# Reshaping a nanobody against holo-[acyl-carrier-protein] synthase

The nanobody in this study covers a mostly helical patch of bacterial holo-[acyl-carrier-protein] synthase, where charged glutamates and arginines lie among leucines and a valine, with a short loop at the edge.

The target sequence: MGIDHCEVERVARTLERFGERFLRRVFTEEEVRYCLRFSSPAERLAARFAAKEATAKALGTGLSHGVGWKMIEVRREKGKEPRLYLSGRAAVIACERGIMRWHLAITHAGGLATAIVIGEGGWNSGSEREPAAKSEEEPTAGS

The starting nanobody, of 113 residues: EVQLVESGGGVVQPGGSLRLSCVASRITYSPPAIAWYRQTPGNQRDWLATIFRTGTAYYADSVKGRFTVSRDNAKNTVYLQMNSLRPEDTALYYCRDLVRGYWGQGTLVTVSS

Backbone model:
Amino acid sequence: MGIDHCEVERVARTLERFGERFLRRVFTEEEVRYCLRFSSPAERLAARFAAKEATAKALGTGLSHGVGWKMIEVRREKGKEPRLYLSGRAAVIACERGIMRWHLAITHAGGLATAIVIGEGGWNSGSEREPAAKSEEEPTAGS
Amino acid sequence: EVQLVESGGGVVQPGGSLRLSCVASRITYSPPAIAWYRQTPGNQRDWLATIFRTGTAYYADSVKGRFTVSRDNAKNTVYLQMNSLRPEDTALYYCRDLVRGYWGQGTLVTVSS
Repeated sequence: MGIDHCEVERVARTLERFGERFLRRVFTEEEVRYCLRFSSPAERLAARFAAKEATAKALGTGLSHGVGWKMIEVRREKGKEPRLYLSGRAAVIACERGIMRWHLAITHAGGLATAIVIGEGGWNSGSEREPAAKSEEEPTAGS
Repeated sequence: EVQLVESGGGVVQPGGSLRLSCVASRITYSPPAIAWYRQTPGNQRDWLATIFRTGTAYYADSVKGRFTVSRDNAKNTVYLQMNSLRPEDTALYYCRDLVRGYWGQGTLVTVSS
């Protein structure tokens, strides 16, 4: 499990200072395009930043051991909850650790974005299975 | 005070082209990113494209391939080239400073036969 938060104003200042370089370093093209649809993209970018850090904590690696920012992608279809997609080294480590399913909850309120991530093992993980935590979206986490 | 001024709107036939401009009035400030939006009566503003100071651009699926955003940093100007225009592109077009949140006044584009 992982939890992390990100200040929305920190993301806004980073965008002002570094612009696209920050976006290209941390976010996938799809994440950027999704967030740019909104009048305050910093809120949704901060939520994705927090989700990436929370996922890296749940993997036990942090953003190290070959796990990069873009290997942890948050996708959201209109009217649906956000979901995690892992690629590259992050996906390999998740598989090695027997993580078969991801649960993500995001909220942002009061200038702070928060993400909770739970990695769920499958039957071949050797762990007793617990009821999966469900993705939750707080009322302030919407568009 | 920073002002954004759109221009280049007008009446054009379906299939035609138009180029919009967005000029930032303050010489000492170069917006890190400028976005284009459009609005029809009774609807929310729809995002179309964003261009960064570096010239890299992102597009909404609805206009990708037809619209191109570009930027002349020396003139503090962002352009929206609109090709293959359709009647549903009729709207008031706005540019916006993405980081500071300033909006322009809008320029009207009418696509009508």

Positions are numbered sequentially along each chain, without an antibody numbering scheme. The binder's CDR2 faces target E20, L23 and the helix running from V32 to R37, while its CDR3 reaches target L15, E16, S39 and P41.

All structures and changes in binding here come from computation, not experiment. Each design is compared with its parent, the best design up to that point.

## 1. What does L98Y do in CDR3?

Binder L98 rests against target P41. With tyrosine there, predicted affinity falls. Y98 still meets P41, also reaches L36, and hydrogen-bonds to the backbone of L36 and F38. These extra contacts do not explain the loss, though burying a larger, more polar side chain may carry a cost. The starting design remains the parent.

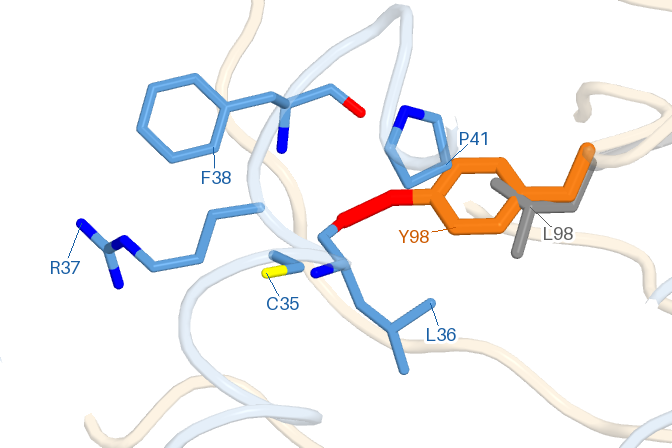
L98Y beside target L36, F38 and P41, with the old side chain gray, the new one orange and target residues blue. Throughout, dashed lines are the polar contacts of just the one model drawn; a bond that most other predictions lack is treated as absent in the text.

## 2. How does the interface respond to F52S?

The ring of binder F52, in CDR2, lies against target E20 and L23. Swapping it for serine has a strongly negative predicted effect, and the complex can no longer be modelled with confidence. Serine is small and polar, so it probably leaves uncovered the greasy surface of L23 and the carbon stem of E20.

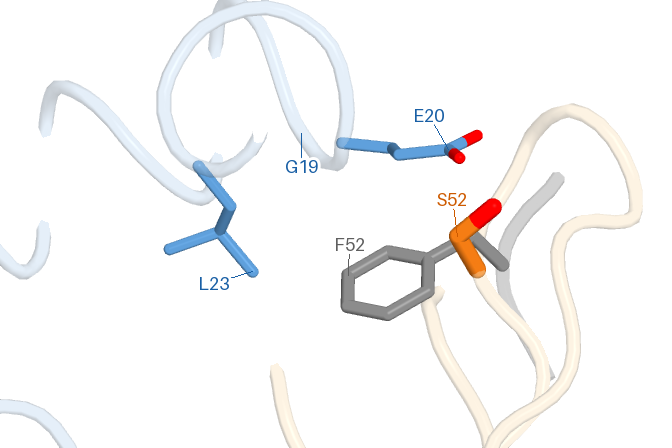
F52S laid onto the parent's pose, near target G19, E20 and L23.

## 3. What comes of F52L+Y58N?

This design replaces two CDR2 aromatics: F52, over target E20 and L23, and Y58, which spans target E29, V32, R33 and L36. It ranks far lower and has no dependable binding pose. Leucine is hydrophobic but lacks a flat ring, and asparagine is much shorter than tyrosine. Either change could be responsible.

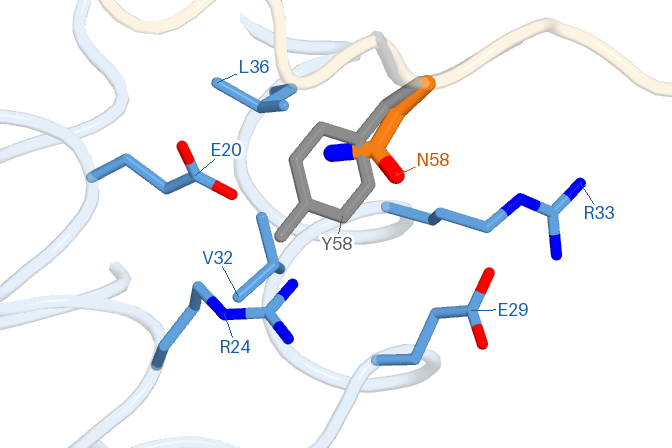
Y58N overlaid on the parent's pose, with target E29, V32, R33 and L36 among the residues drawn.

## 4. Where does L98I+V99I lead?

In CDR3, binder L98 touches target P41, and V99 touches target L15 and E16. Predicted affinity rises when both become isoleucine, and this design becomes the parent.

The contact partners stay the same, so the gain may lie in a finer fit. Position 98 now branches closer to the backbone, and position 99 has an extra carbon. This design alone cannot say which matters.

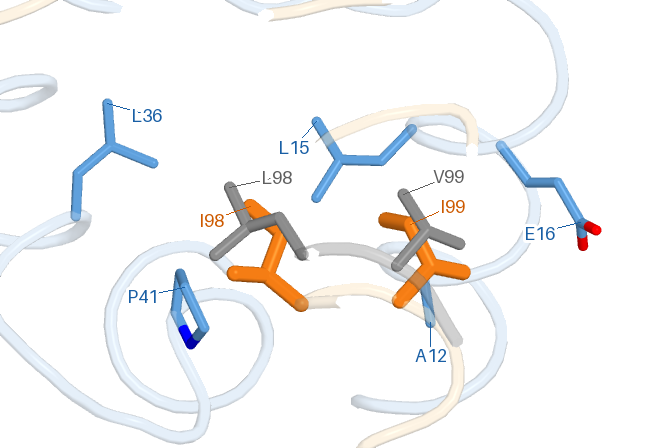
L98I and V99I with target A12, L15, E16, L36 and P41.

## 5. How does histidine fare in F52H?

In the new parent, binder F52 covers target G19, E20 and L23. The histidine version ranks far lower, with its placement on the target uncertain. Histidine keeps an aromatic ring, but a smaller and more polar one, which suggests that this site needs hydrophobic bulk as well as flatness.

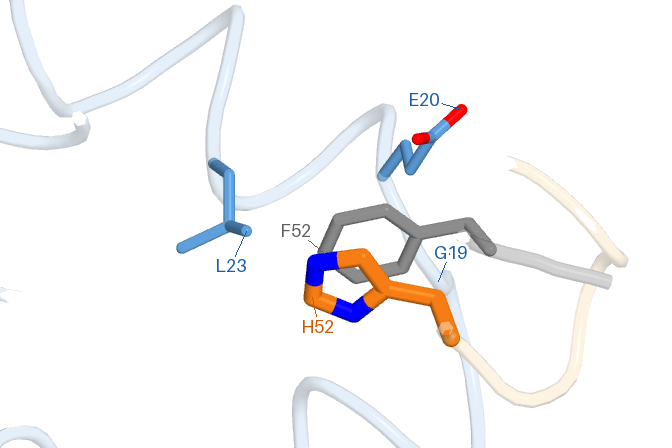
F52H next to target G19, E20 and L23.

## 6. What happens with R53H+I99Y?

Binder R53, in CDR2, has no consistent target contact, while I99 sits against target L15 and E16. Changing both leaves predicted affinity about level, and the parent stays.

H53 grazes target E20. Y99 lies against L15 and G19 and hydrogen-bonds to the E20 backbone. Elsewhere, binder S30 and Y58 gain hydrogen bonds to the target's E16 backbone and E29, respectively, and F52 trades G19 for L36. Binder Y37 loses its bond to the target F38 backbone, and T56 stops leaning on E20. The gains and losses may simply cancel.

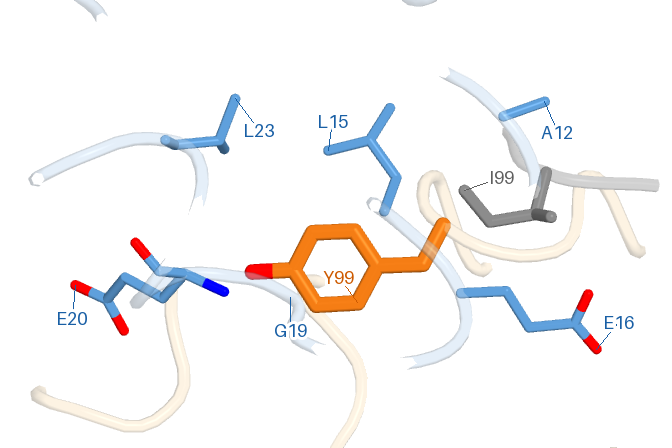
I99Y among target L15, E16, G19 and E20.

## 7. What is the effect of I34V in CDR1?

Binder I34 makes no lasting contact with the target. Trimming it to valine has a positive predicted effect, so V34 is carried forward. The valine makes no lasting contact either, leaving no direct explanation. A smaller side chain might let the neighboring binder loops settle differently.

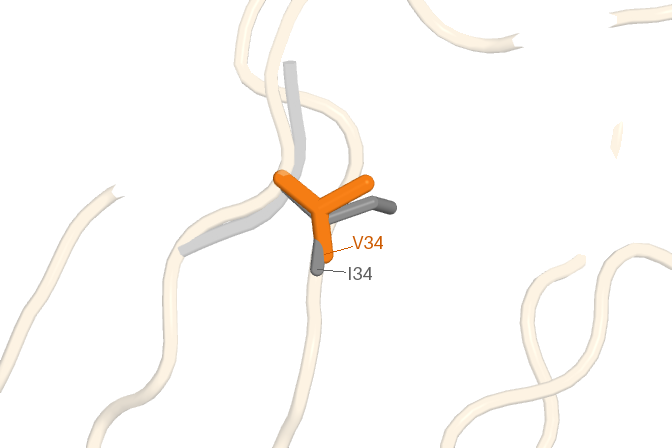
I34V, with no target residue close enough to be drawn.

## 8. What follows from R53F?

Binder R53 now just brushes target E16. With phenylalanine in its place, the design ranks lower. F53 finds no regular partner on the target. Losing a positive charge near a glutamate could contribute, but the contact was marginal, and the earlier design containing H53 held level, so the cause is unclear.

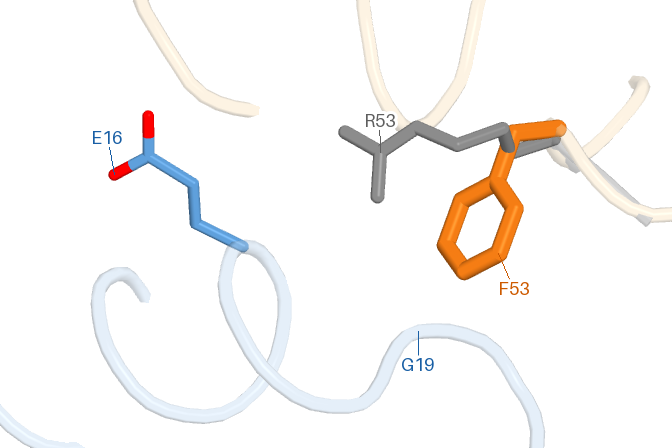
R53F near target E16 and G19.

## 9. How does Y58K+R100L compare?

Binder Y58 lies over target V32 and L36, and R100, in CDR3, forms a salt bridge with target E16. Predicted affinity falls sharply for the pair, and no reliable pose emerges. Lysine brings charge to a hydrophobic patch near target R33, while leucine cannot pair with E16. Both are plausible causes, and they cannot be separated here.

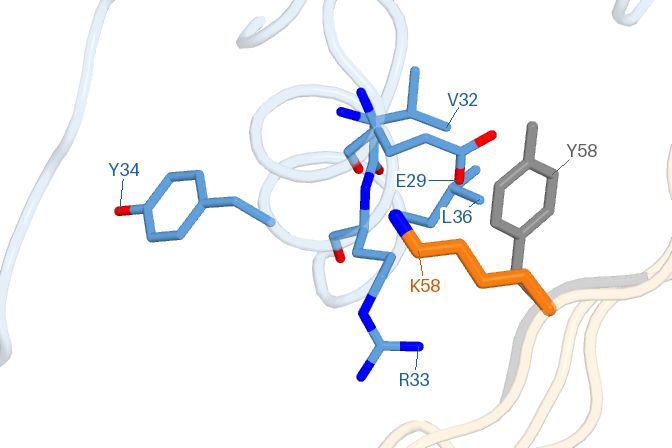
Y58K placed on the parent's pose, near target V32, R33 and L36.

## 10. What does T50R+R100K change?

Binder T50, in CDR2, touches target L36, and R100 pairs with target E16. The predicted effect is strongly negative, leaving the binding arrangement in doubt. A long, charged arginine may be hard to fit beside L36 and near target R37. Lysine keeps the charge at position 100 but changes its reach and hydrogen-bonding geometry, so it may share responsibility.

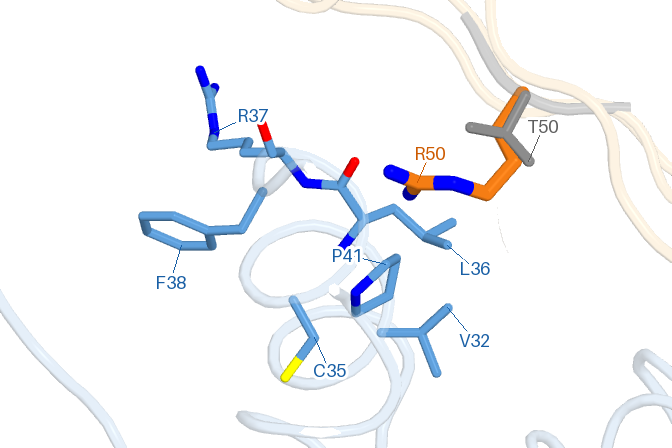
T50R superimposed on the parent's pose, near target V32, L36 and R37.

## 11. How does Y29Q+F52S rank?

Binder Y29, in CDR1, only skims target E16, whereas F52 covers target G19, E20 and L23. This design ranks far lower and cannot be placed confidently. F52S did the same alone in design 2, so losing the ring is probably explanation enough. Little can be concluded about Q29.

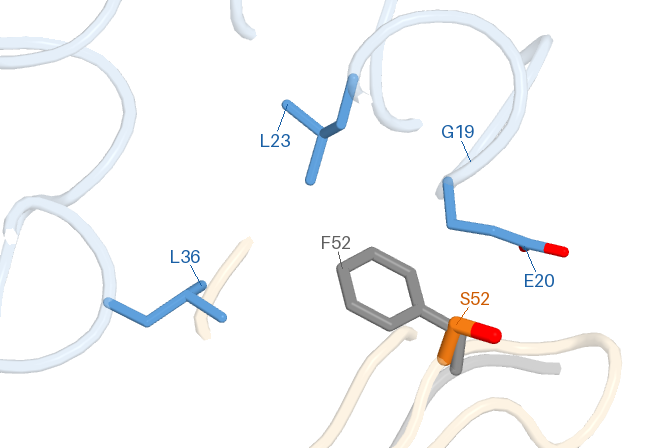
F52S set onto the parent's pose, with target G19, E20, L23 and L36.

## 12. What is the result of F52P+Y58R?

Binder F52 meets target G19, E20 and L23, and Y58 meets target V32 and L36. With proline and arginine there, predicted affinity falls steeply, and the modelled pose is unreliable. Proline offers little covering surface and constrains the backbone, while arginine puts positive charge near target R33. The result fits the other F52 replacements but does not isolate Y58.

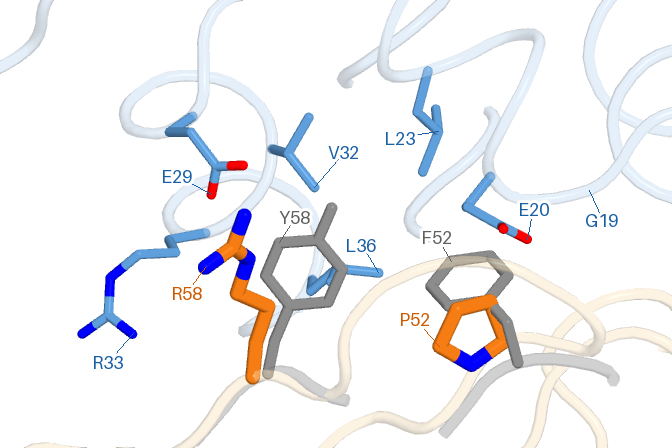
F52P and Y58R laid onto the parent's pose, near target E20, L23, V32, R33 and L36.

## 13. What does the reversal I98L show?

Binder I98 contacts target P41, and this mutation restores the starting leucine while keeping I99. The design ranks lower, so isoleucine stays. L98 also contacts P41, and the two residues are isomers, which points to shape as the difference. Having outranked leucine here, isoleucine at 98 probably contributed to the gain in design 4.

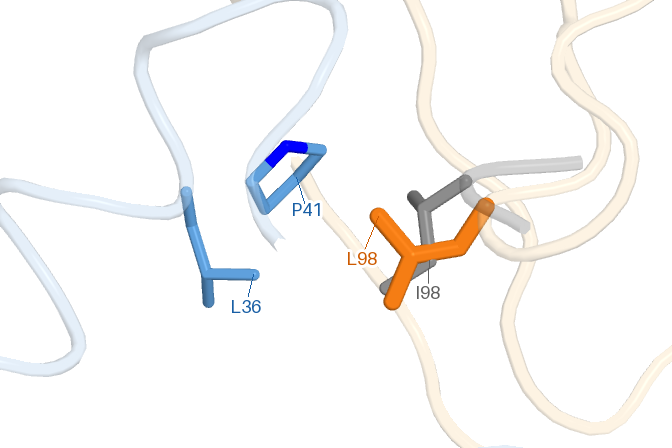
I98L beside target L36 and P41.

## 14. What difference does Y59L make?

Binder Y59, in CDR2, hydrogen-bonds to target R33 through its backbone. Predicted affinity is essentially unchanged with leucine, and the parent is kept. L59 makes the same bond, as one might expect of an interaction that does not use the side chain.

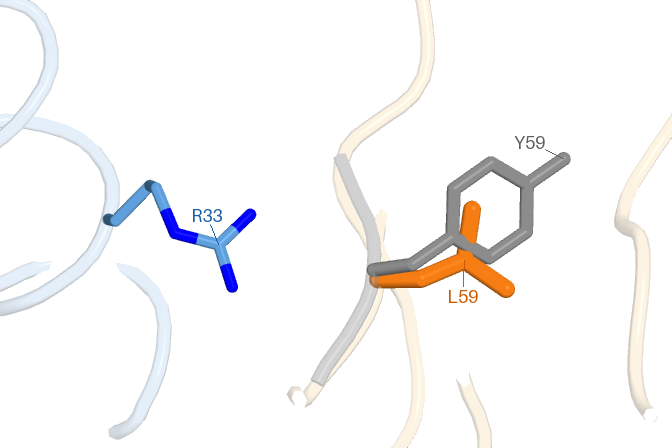
Y59L and target R33.

## 15. What does A33G+T56V bring?

Binder A33, in CDR1, has no persistent target contact, and T56, in CDR2, leans on target E20. Together the mutations have a positive predicted effect, and this design takes over as parent.

G33 still has no steady partner, and V56 stays against E20. Binder F52 now also reaches target L36, and I98 reaches target L15. Valine replaces threonine's hydroxyl with a methyl, which may suit the carbon stem of E20, while glycine may give nearby side chains room. Neither mutation can be credited alone.

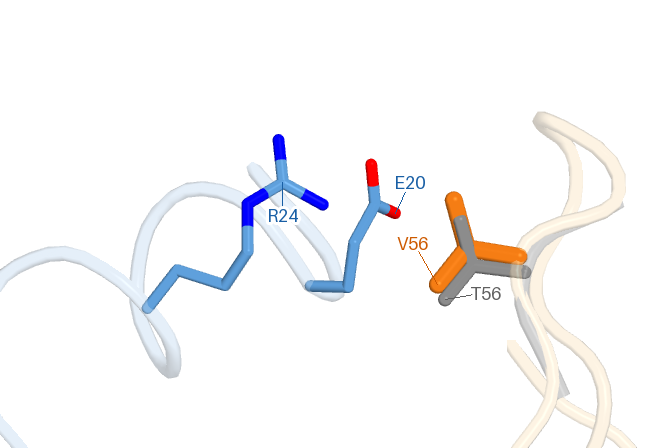
T56V near target E20 and R24.

## 16. How does T54D play out?

Binder T54, in CDR2, both touches and hydrogen-bonds to target E20. The aspartate version ranks about the same and is not adopted.

D54 puts a negative charge close to E20, which would normally be unfavorable. However, binder Y58 now touches and hydrogen-bonds to E20, which may compensate, while I99 loses contact with target E16. The interface appears able to rearrange around this change.

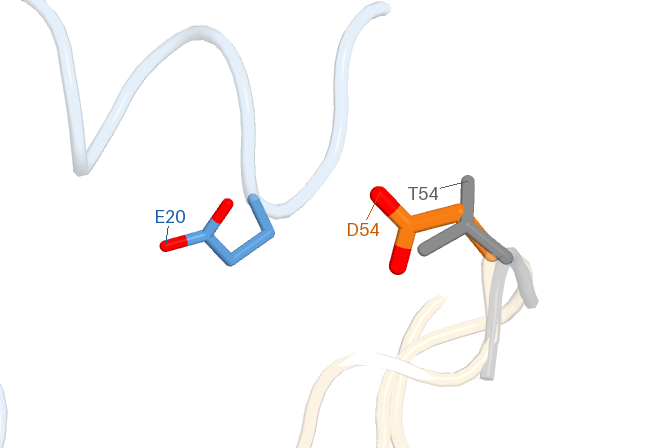
T54D beside target E20.

## 17. What about Y59K?

The backbone of binder Y59 still bonds to target R33. With lysine, the predicted effect is neutral, so tyrosine stays. K59 preserves the bond. Aromatic, aliphatic and charged residues have now performed alike here, suggesting that this side chain matters little.

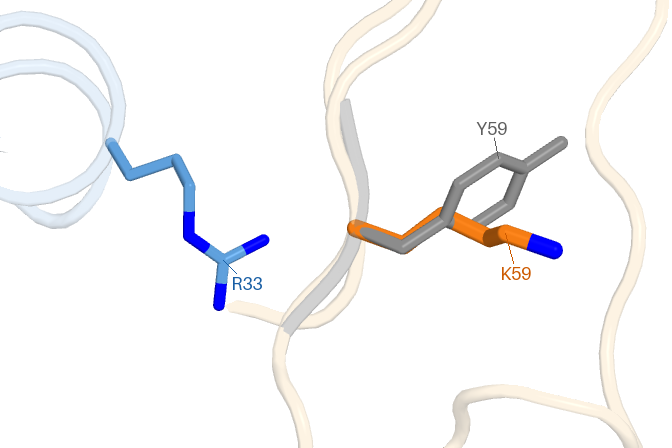
Y59K and target R33.

## 18. What does the reversal I99V show?

Binder I99 lies against target A12, L15 and E16. Restoring valine leaves predicted affinity much the same, and the parent is retained. V99 reaches the same residues, so the extra carbon seems dispensable. Together with design 13, this points to L98I as the main contributor in design 4, although both reversals were made in later parents.

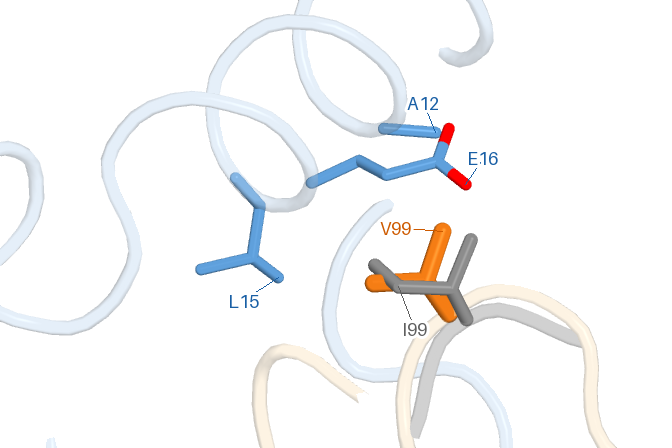
I99V with target A12, L15 and E16.

## The best design and what the target wants

Design 15 is the best overall, carrying A33G+I34V+T56V+L98I+V99I. It ranks far higher than the start, and its interface is predicted with confidence.

Its sequence: EVQLVESGGGVVQPGGSLRLSCVASRITYSPPGVAWYRQTPGNQRDWLATIFRTGVAYYADSVKGRFTVSRDNAKNTVYLQMNSLRPEDTALYYCRDIIRGYWGQGTLVTVSS

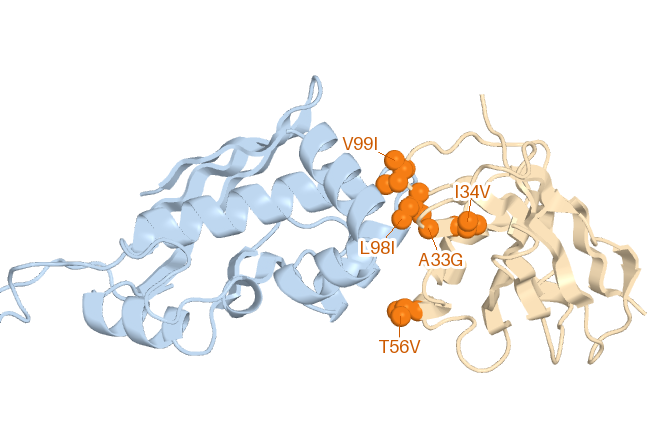
The whole final complex, with the target pale blue, the binder pale orange and side chains that differ from the start as orange spheres.

The predictions favor a large hydrophobic ring at binder position 52, covering target G19, E20, L23 and L36. Every design that replaces this phenylalanine ranks far lower, including those with serine or histidine alone.

Binder W47, T50 and Y58 also gather around target L36. On the polar side, binder R100 and D61 form salt bridges with target E16 and R33, and Y37 and R96 bond to the target backbone at F38 and S39. These are sensible to keep, with the caveat that T50, Y58 and R100 were changed only in pairs, and the others not at all.

In CDR3, the predictions favor compact, branched hydrophobic residues: isoleucine at 98, which ends up against target L15, and isoleucine or valine at 99, against target A12, L15 and E16. They also favor valine at binder position 34, and G33 together with V56. Position 59 accepts varied side chains, and 54 tolerates aspartate.

The changes to avoid are a small or polar residue at 52, phenylalanine at 53 and tyrosine at 98. New positive charges at 50 or 58 are also suspect. Throughout, the predicted gains come from small changes in shape around an intact aromatic core.